# Side-chain changes in a nanobody against a putative Se/S carrier protein-like domain

Target, a putative Se/S carrier protein-like domain-containing protein from a Bacillota bacterium: MYILMTFDSTHYALAAETILLEAKLSPDIQPTPRELSASCGLAIAIPLAEREQAKQLLQQNSISYRAIYRVSWADESRRERSYEEE

Starting nanobody, the first working design: DVQLVESGGGLVQAGGSLRLSCAASGFLGYELAMYWGRQAPGKGREWVSGIDFRTGSIAYASSVKGRFTISRDNAKNTLYLQMNNLKPEDTALYYCVKLDIFDDEETGEDYLETYWGQGTQVTVSS

Here is the predicted structure of the unmutated complex.
């Protein structure tokens, strides 16, 4: 299970990644899953343990994000992910 | 596979201008974005300016806004950075980055590829 943050702009996603890396967190930037958006964009995967610190850092730096999801496997086969918006 | 080759760096006096180029070649996926970054000696990497190809959005770091202009020639697949009113603080290795998205037909999942240029040195003397 991990947290996925989505962004309306690649510029916001890249700025977010920089801030999180400078704080020694573990962001992993990736394409926004098609289940969450019809158009391609960037999202950042964050370990669940880092969720609160990441949110606080982005708020403190005025970095806008679109949504936050908890992500897990839909079943034991690990073929599909389940996204639960917070 | 994409290759990025930067050019146009050099030595220039404060107040001068330079135009950087980043030529992209090779197999191109779904183009998401390109941007310029820089790294001054002994400092971390700084994002300078970028273009989001999906939305057409252009953005600049506050330190260069009004002095630098990013543009792209789609026919030549080349990204440009026009740098005016250069300051000694602009001295850095300038590099371009390209973000492409590919569709893995076997898994049906999109994946991100990030390409980095080697960089071109810009040195601004006082």
């Amino acid at each position: 299970m991990y947290i996925l943050m989505t962004f309306d702009s690649t510029h916001y996603a890249l700025a977010a990644e920089t801030i999180l890396l400078e704080a020694k967190l573990s962001p992993d930037i990736q394409p926004t899953p098609r289940e969450l958006s019809a158009s391609c964009g960037l999202a950042i995967a964050i370990p669940l343990a880092e969720r609160e610190q990441a949110k606080q850092l982005l708020q403190q730096n005025s970095i806008s994000y679109r949504a936050i999801y908890r992500v897990s496997w839909a079943d034991e086969s690990r073929r599909e992910r389940s996204y639960e918006e917070e | 596979d994409v290759q990025l080759v930067e050019s146009g760096g050099g030595l220039v006096q404060a107040g001068g201008s330079l135009r950087l180029s980043c030529a992209a070649s090779g197999f191109l996926g779904y183009e998401l974005a390109m941007y310029w970054g820089r790294q001054a000696p002994g400092k971390g990497r700084e994002w300078v300016s970028g273009i989001d190809f999906r939305t057409g959005s252009i953005a600049y770091a506050s330190s260069v806004k009004g002095r630098f202009t990013i543009s792209r020639d789609n026919a030549k697949n080349t990204l440009y950075l026009q740098m005016n009113n250069l300051k000694p603080e602009d001295t850095a290795l300038y590099y371009c980055v390209k973000l492409d998205i590919f569709d893995d037909e076997e898994t049906g999942e999109d994946y991100l590829e990030t390409y980095w240029g080697q960089g071109t040195q810009v040195t601004v003397s006082s």

The site combines a helical face of the target (Thr10, His11, Leu14), strand residues (Ile29, Gln30, Pro31, Leu42) and the loop residue Arg34. The nanobody's CDR1 and CDR2 mainly meet the helix, while CDR3 reaches across to the strands and Arg34. Numbering is sequential along each chain, rather than by an antibody scheme. All structures and binding effects come from computation, not experiment.

## Leucine 32 to isoleucine, aspartate 103 to valine

These CDR1 and CDR3 changes leave predicted affinity about the same, and neither is kept. Ile32 still packs against target Leu42 but leaves Thr10. Uncharged Val103 gives up the salt bridge to target Arg34, and binder Glu109 loses its bridge to Arg81, suggesting that both are dispensable.

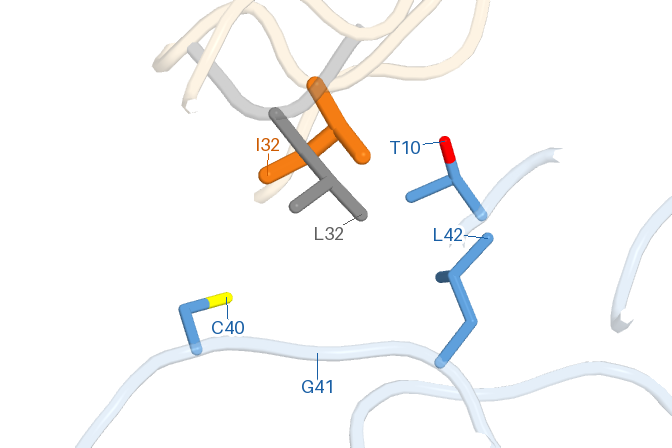
Leucine 32 to isoleucine (old side chain gray, new orange) with target Thr10, Cys40, Gly41 and Leu42 (blue). These views use one predicted model apiece and draw its polar contacts as dashes; only those that persist from model to model count as bonds in the text.

## Glycine 50 to tyrosine

With tyrosine at this CDR2 position, computed binding goes down sharply. Gly50 only grazes target His11, and the variant has no reliable bound arrangement. There is probably no room for a ring.

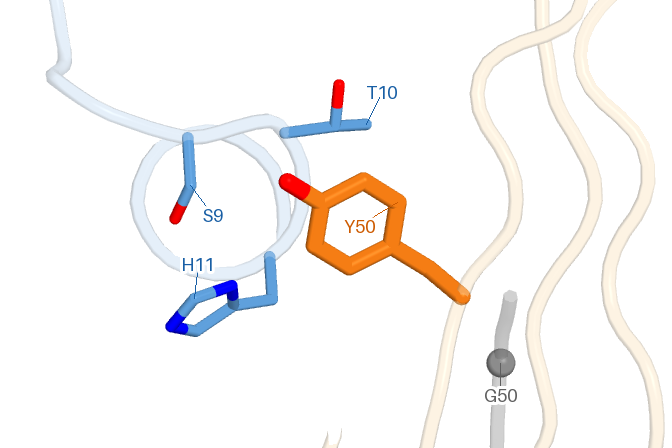
Glycine 50 to tyrosine with target Ser9, Thr10 and His11.

## Leucine 99 to glycine

Predicted affinity decreases greatly with glycine here in CDR3. Leu99 packs against target Leu14, and without it the complex cannot be modelled with confidence. Removing the side chain plausibly leaves a hydrophobic gap and loosens the loop.

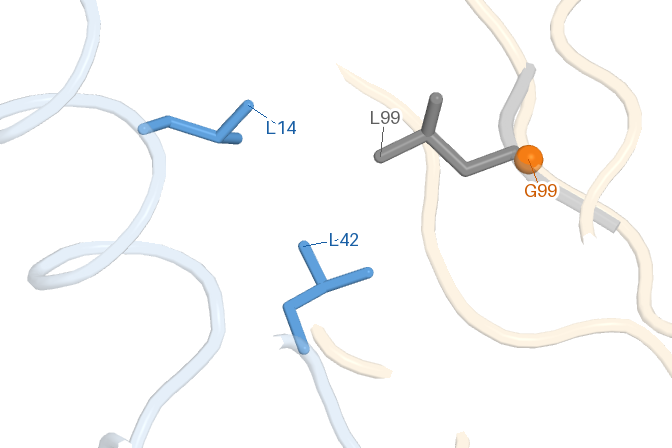
Leucine 99 to glycine, overlaid on the earlier design's pose, with target Leu14 and Leu42.

## Tyrosine 35 to phenylalanine, tyrosine 111 to histidine

This CDR1 and CDR3 pair makes computed binding go down. Phe35 retains the packing on target Leu14, and His111, like the tyrosine, only brushes Pro31. Elsewhere, binder Ser57 loses a hydrogen bond to His11 and binder Leu112 leaves Gln30. Either change could be responsible.

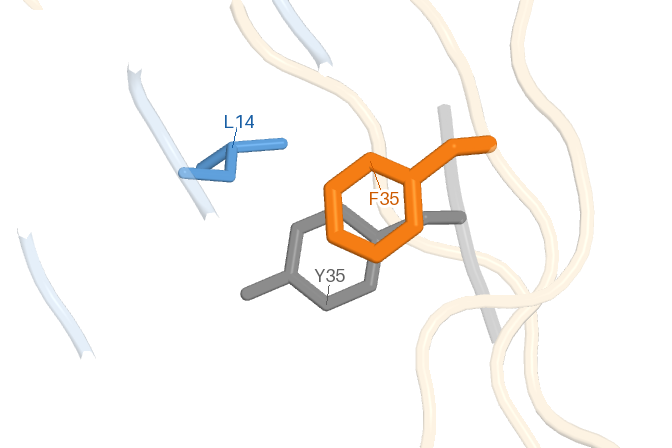
Tyrosine 35 to phenylalanine with target Leu14.

## Arginine 54 to glutamine, aspartate 110 to leucine

Computed binding holds steady with these changes, and the working design stays. In CDR2, Gln54 preserves arginine's packing and hydrogen bond to the backbone of target Cys40. In CDR3, Leu110 stays on Pro31 and packs against Arg34 in place of a salt bridge, while binder Leu99 gains contact with Leu42. Nonpolar contact may offset the lost charge pair.

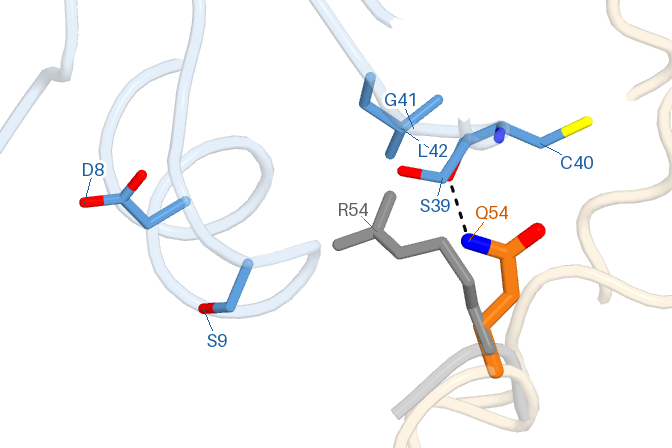
Arginine 54 to glutamine with target Asp8, Ser9, Ser39, Cys40, Gly41 and Leu42.

## Alanine 33 to leucine, leucine 99 to tyrosine

Predicted affinity barely moves with these larger residues, which are not adopted. In CDR1, Leu33 extends alanine's contact with target Thr10 to Leu14 and Leu42, and Tyr99 remains on Leu14. However, binder Ser57 loses a hydrogen bond to His11 and binder Ile101 leaves Cys40, so gains and losses may cancel.

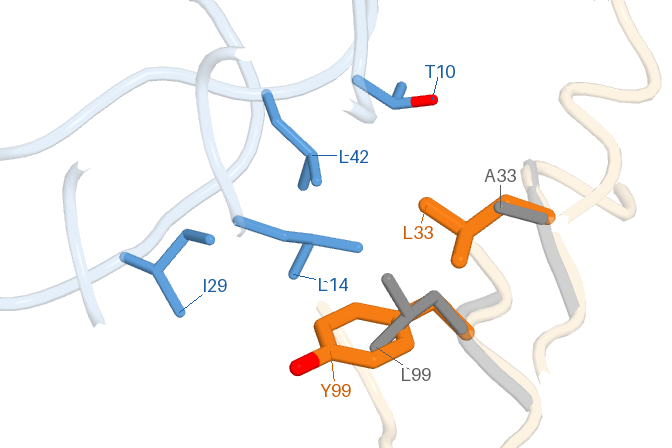
Alanine 33 to leucine and leucine 99 to tyrosine with target Thr10, Leu14, Ile29 and Leu42.

## Phenylalanine 102 to tyrosine, aspartate 110 to valine

With both CDR3 changes, predicted affinity increases, and this variant becomes the working design. Neither ring at 102 has lasting target contact, and Val110 keeps Pro31 but cannot pair with Arg34. Binder Leu32 leaves Thr10, and the Glu109 bridge to Arg81 disappears.

The nanobody's framework Arg45, however, now meets target Glu22 through packing, a salt bridge and a backbone hydrogen bond. A shifted pose may explain the gain, though neither change can be credited alone.

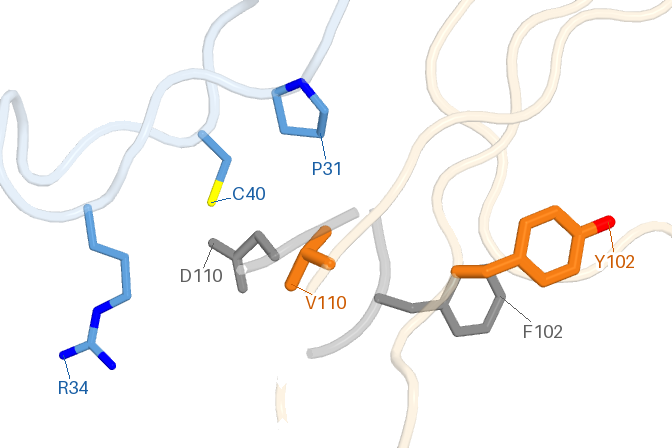
Aspartate 110 to valine and phenylalanine 102 to tyrosine with target Pro31, Arg34 and Cys40.

## Glycine 50 to tryptophan, serine 57 to glycine

Computed binding goes down steeply for this CDR2 pair. No dependable pose emerges. Tryptophan adds bulk near target His11, where tyrosine was poorly tolerated, and Gly57 lacks the hydroxyl that hydrogen-bonded to that histidine. Both could contribute.

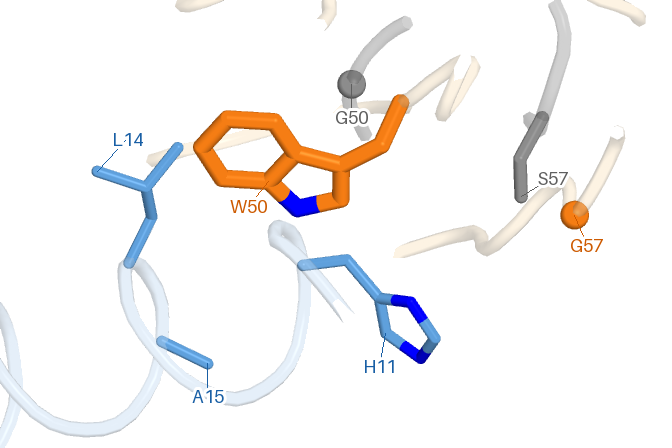
Glycine 50 to tryptophan and serine 57 to glycine with target His11, Leu14 and Ala15.

## Arginine 54 to glutamine, valine 110 to leucine

In the current background, these changes decrease predicted affinity. Leu110 adds Arg34 to valine's contact with target Pro31, but Gln54 now loses the hydrogen bond and most of its contact with Cys40. Binder Arg45 also loses its backbone hydrogen bond to Glu22. The same residues were neutral earlier, so their effect seems to depend on context.

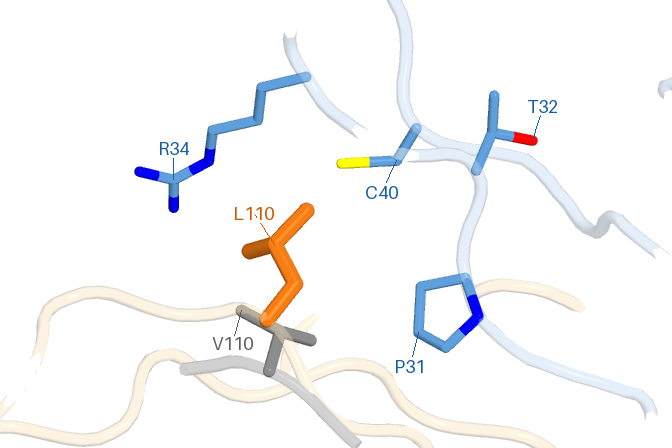
Valine 110 to leucine with target Pro31, Thr32, Arg34 and Cys40.

## Isoleucine 51 to phenylalanine, valine 110 to aspartate

Computed binding goes up with this pair, and both changes enter the working design. Asp110 restores the salt bridge to target Arg34 while staying on Pro31. In CDR2, Phe51 hardly reaches His11, much like isoleucine, but the nanobody's framework Trp47 gains packing on Thr18. The charge pair, an indirect effect of Phe51, or both may help.

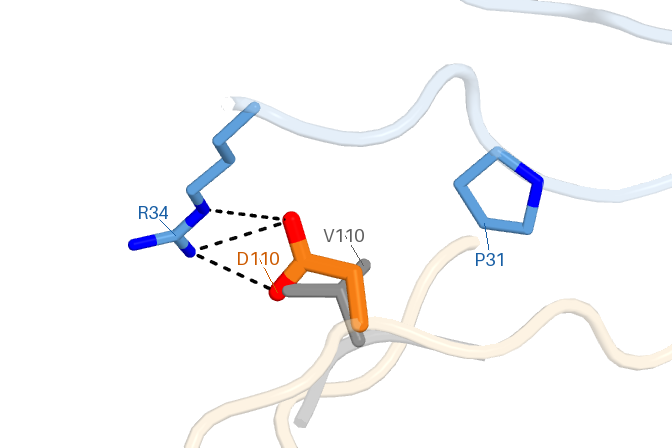
Valine 110 to aspartate with target Pro31 and Arg34.

## Aspartate 52 to valine

A large decrease in predicted affinity follows this CDR2 change. Asp52 hydrogen-bonds to target Thr10, which a valine side chain cannot do, and the bound geometry becomes uncertain. This polar contact likely helps position the loop.

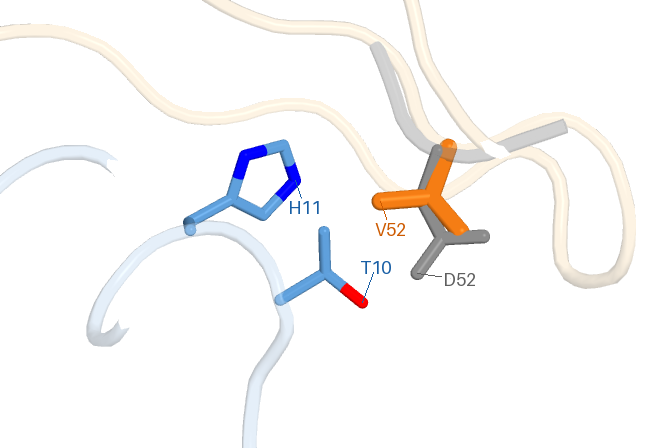
Aspartate 52 to valine with target Thr10 and His11.

## Phenylalanine 51 to leucine, leucine 112 to proline

Together these changes send computed binding far down. The variant finds no convincing placement. Phe51 has little target contact, whereas Leu112 in CDR3 lies against target Ile29, Gln30, Pro31 and Leu42. Proline, shorter and restrictive to the backbone, is the likelier cause, though it is not tested alone.

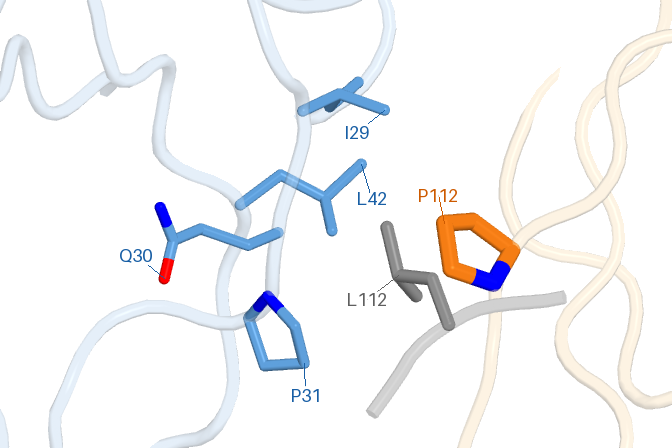
Leucine 112 to proline with target Ile29, Gln30, Pro31 and Leu42.

## Leucine 112 to phenylalanine

Predicted affinity decreases markedly with this single change. Phe112 touches the same target residues as leucine, but binder Asp110 loses both its Pro31 packing and its Arg34 salt bridge. The larger ring appears to displace the neighboring part of CDR3.

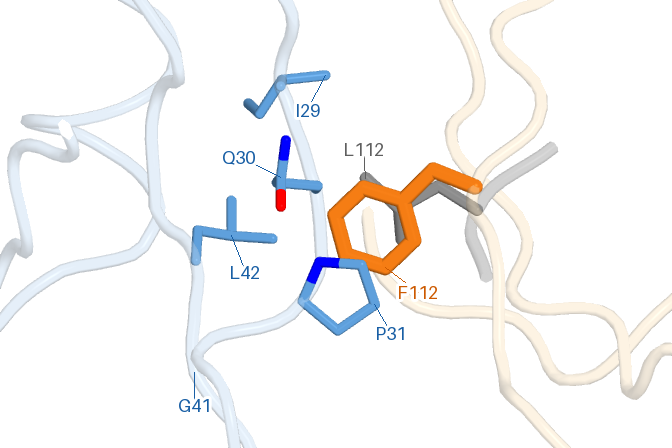
Leucine 112 to phenylalanine with target Ile29, Gln30, Pro31, Gly41 and Leu42.

## Leucine 99 to tryptophan

Tryptophan here makes computed binding go down substantially. It reaches beyond target Leu14 to Glu17 and Ile29, so the contacts alone do not explain the loss. Since tyrosine was tolerated alongside Leu33, the larger indole may exceed the available space.

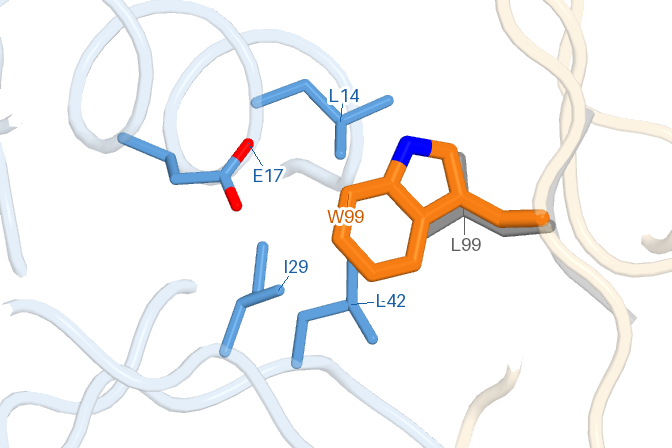
Leucine 99 to tryptophan with target Leu14, Glu17, Ile29 and Leu42.

## Glycine 108 to glutamate

This CDR3 change increases predicted affinity and joins the working design. Gly108 only skims target Arg34, whereas Glu108 makes a backbone hydrogen bond with it. No new salt bridge appears, so glutamate may act by steadying the loop or adding negative charge near the arginine.

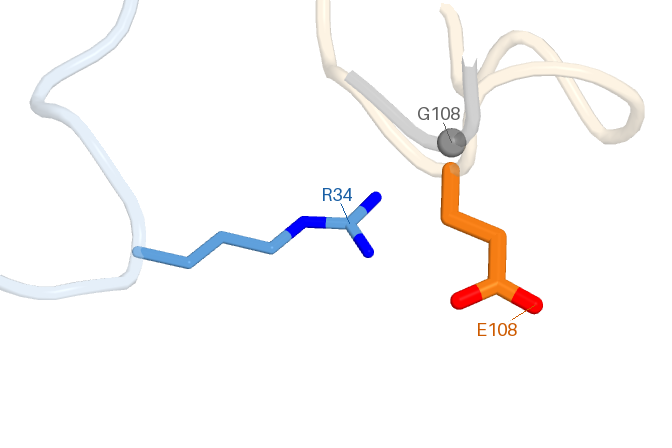
Glycine 108 to glutamate with target Arg34.

## Aspartate 103 to glutamate, glutamate 113 to tyrosine

Computed binding is essentially unchanged by this CDR3 pair, which is set aside. The longer Glu103 loses the salt bridge to target Arg34, and position 113 has no persistent target contact either way. Binder Leu32 regains Thr10 while binder Ile101 leaves Pro31. Again, the bridge from 103 seems optional.

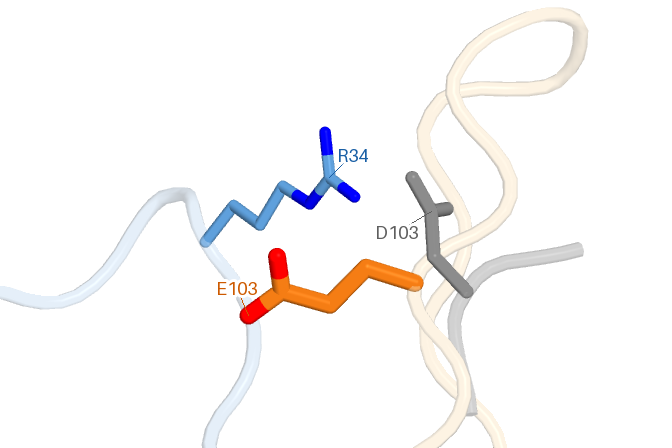
Aspartate 103 to glutamate with target Arg34.

## Leucine 99 to isoleucine, leucine 112 to phenylalanine

Predicted affinity decreases severely when both leucines are replaced. Their packing on target Leu14 and the strands gives way to a poorly defined complex. Phe112 is already costly alone, so the effect of isoleucine's different branching remains unknown.

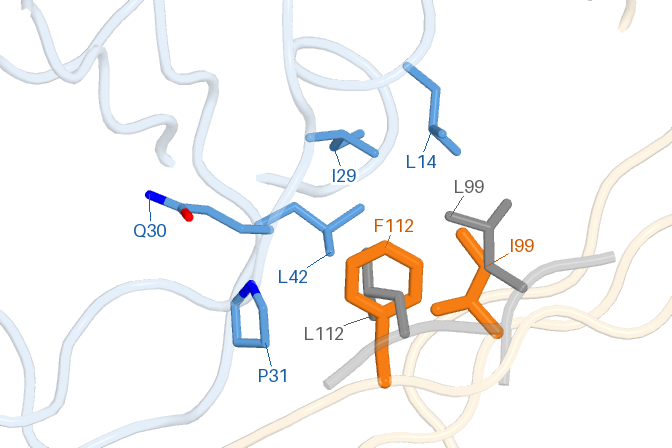
Leucine 112 to phenylalanine and leucine 99 to isoleucine with target Leu14, Ile29, Gln30, Pro31 and Leu42.

## Glutamate 108 to aspartate, leucine 112 to phenylalanine

With this combination, computed binding goes down heavily. Phe112 keeps the strand contacts, but the shorter Asp108 loses the backbone hydrogen bond to target Arg34, and binder Asp103 loses its salt bridge. Phe112 could account for much of the decrease.

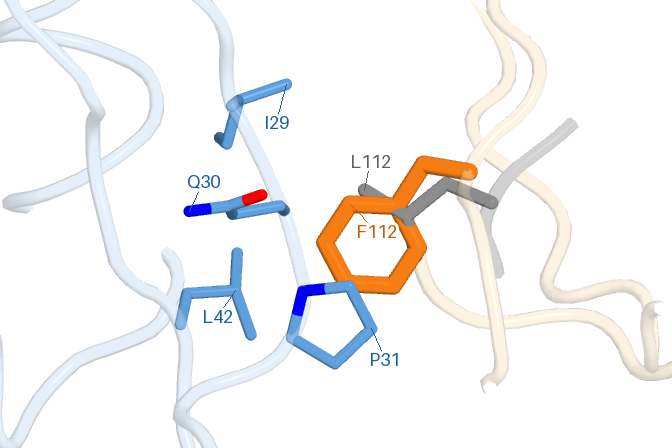
Leucine 112 to phenylalanine with target Ile29, Gln30, Pro31 and Leu42.

## The final design and the target's preferences

The best design carries isoleucine 51 to phenylalanine, phenylalanine 102 to tyrosine and glycine 108 to glutamate, with Asp110 restored. Its predicted affinity is far higher than at the start, and its interface is modelled with confidence.

Final nanobody: DVQLVESGGGLVQAGGSLRLSCAASGFLGYELAMYWGRQAPGKGREWVSGFDFRTGSIAYASSVKGRFTISRDNAKNTLYLQMNNLKPEDTALYYCVKLDIYDDEETEEDYLETYWGQGTQVTVSS

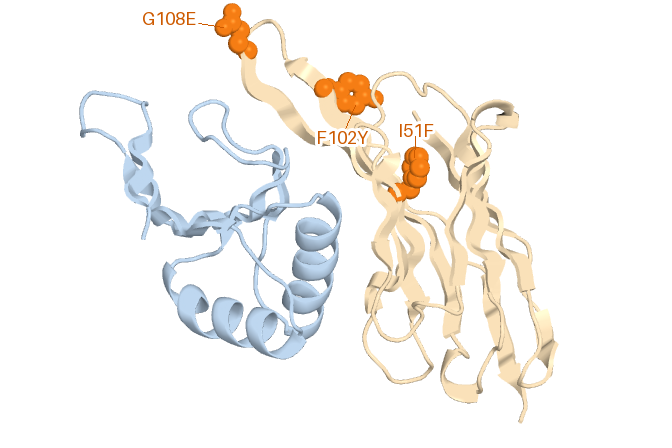
The final complex, with the target pale blue, the binder pale orange and side chains that differ from the start as orange spheres.

The predictions favor moderately sized hydrophobic residues at the center: binder Leu99, alongside Tyr35, on target Leu14, and binder Leu112 on Ile29, Gln30, Pro31 and Leu42. Target Thr10 and His11 suit small hydrogen-bonding partners, supplied by Asp52 and Ser57, with glycine retained at binder position 50. Around target Arg34, the predictions favor Glu108 and accommodate Asp110, although neither salt bridge, from 103 or 110, appears essential. Framework Trp47 and Arg45 extend the interface along the target helix to Thr18 and Glu22.

The changes to avoid, by these predictions, are a large ring at binder position 50, valine at 52, glycine or tryptophan at 99, and phenylalanine or probably proline at 112. At the center of this site, a close fit appears to matter more than added bulk.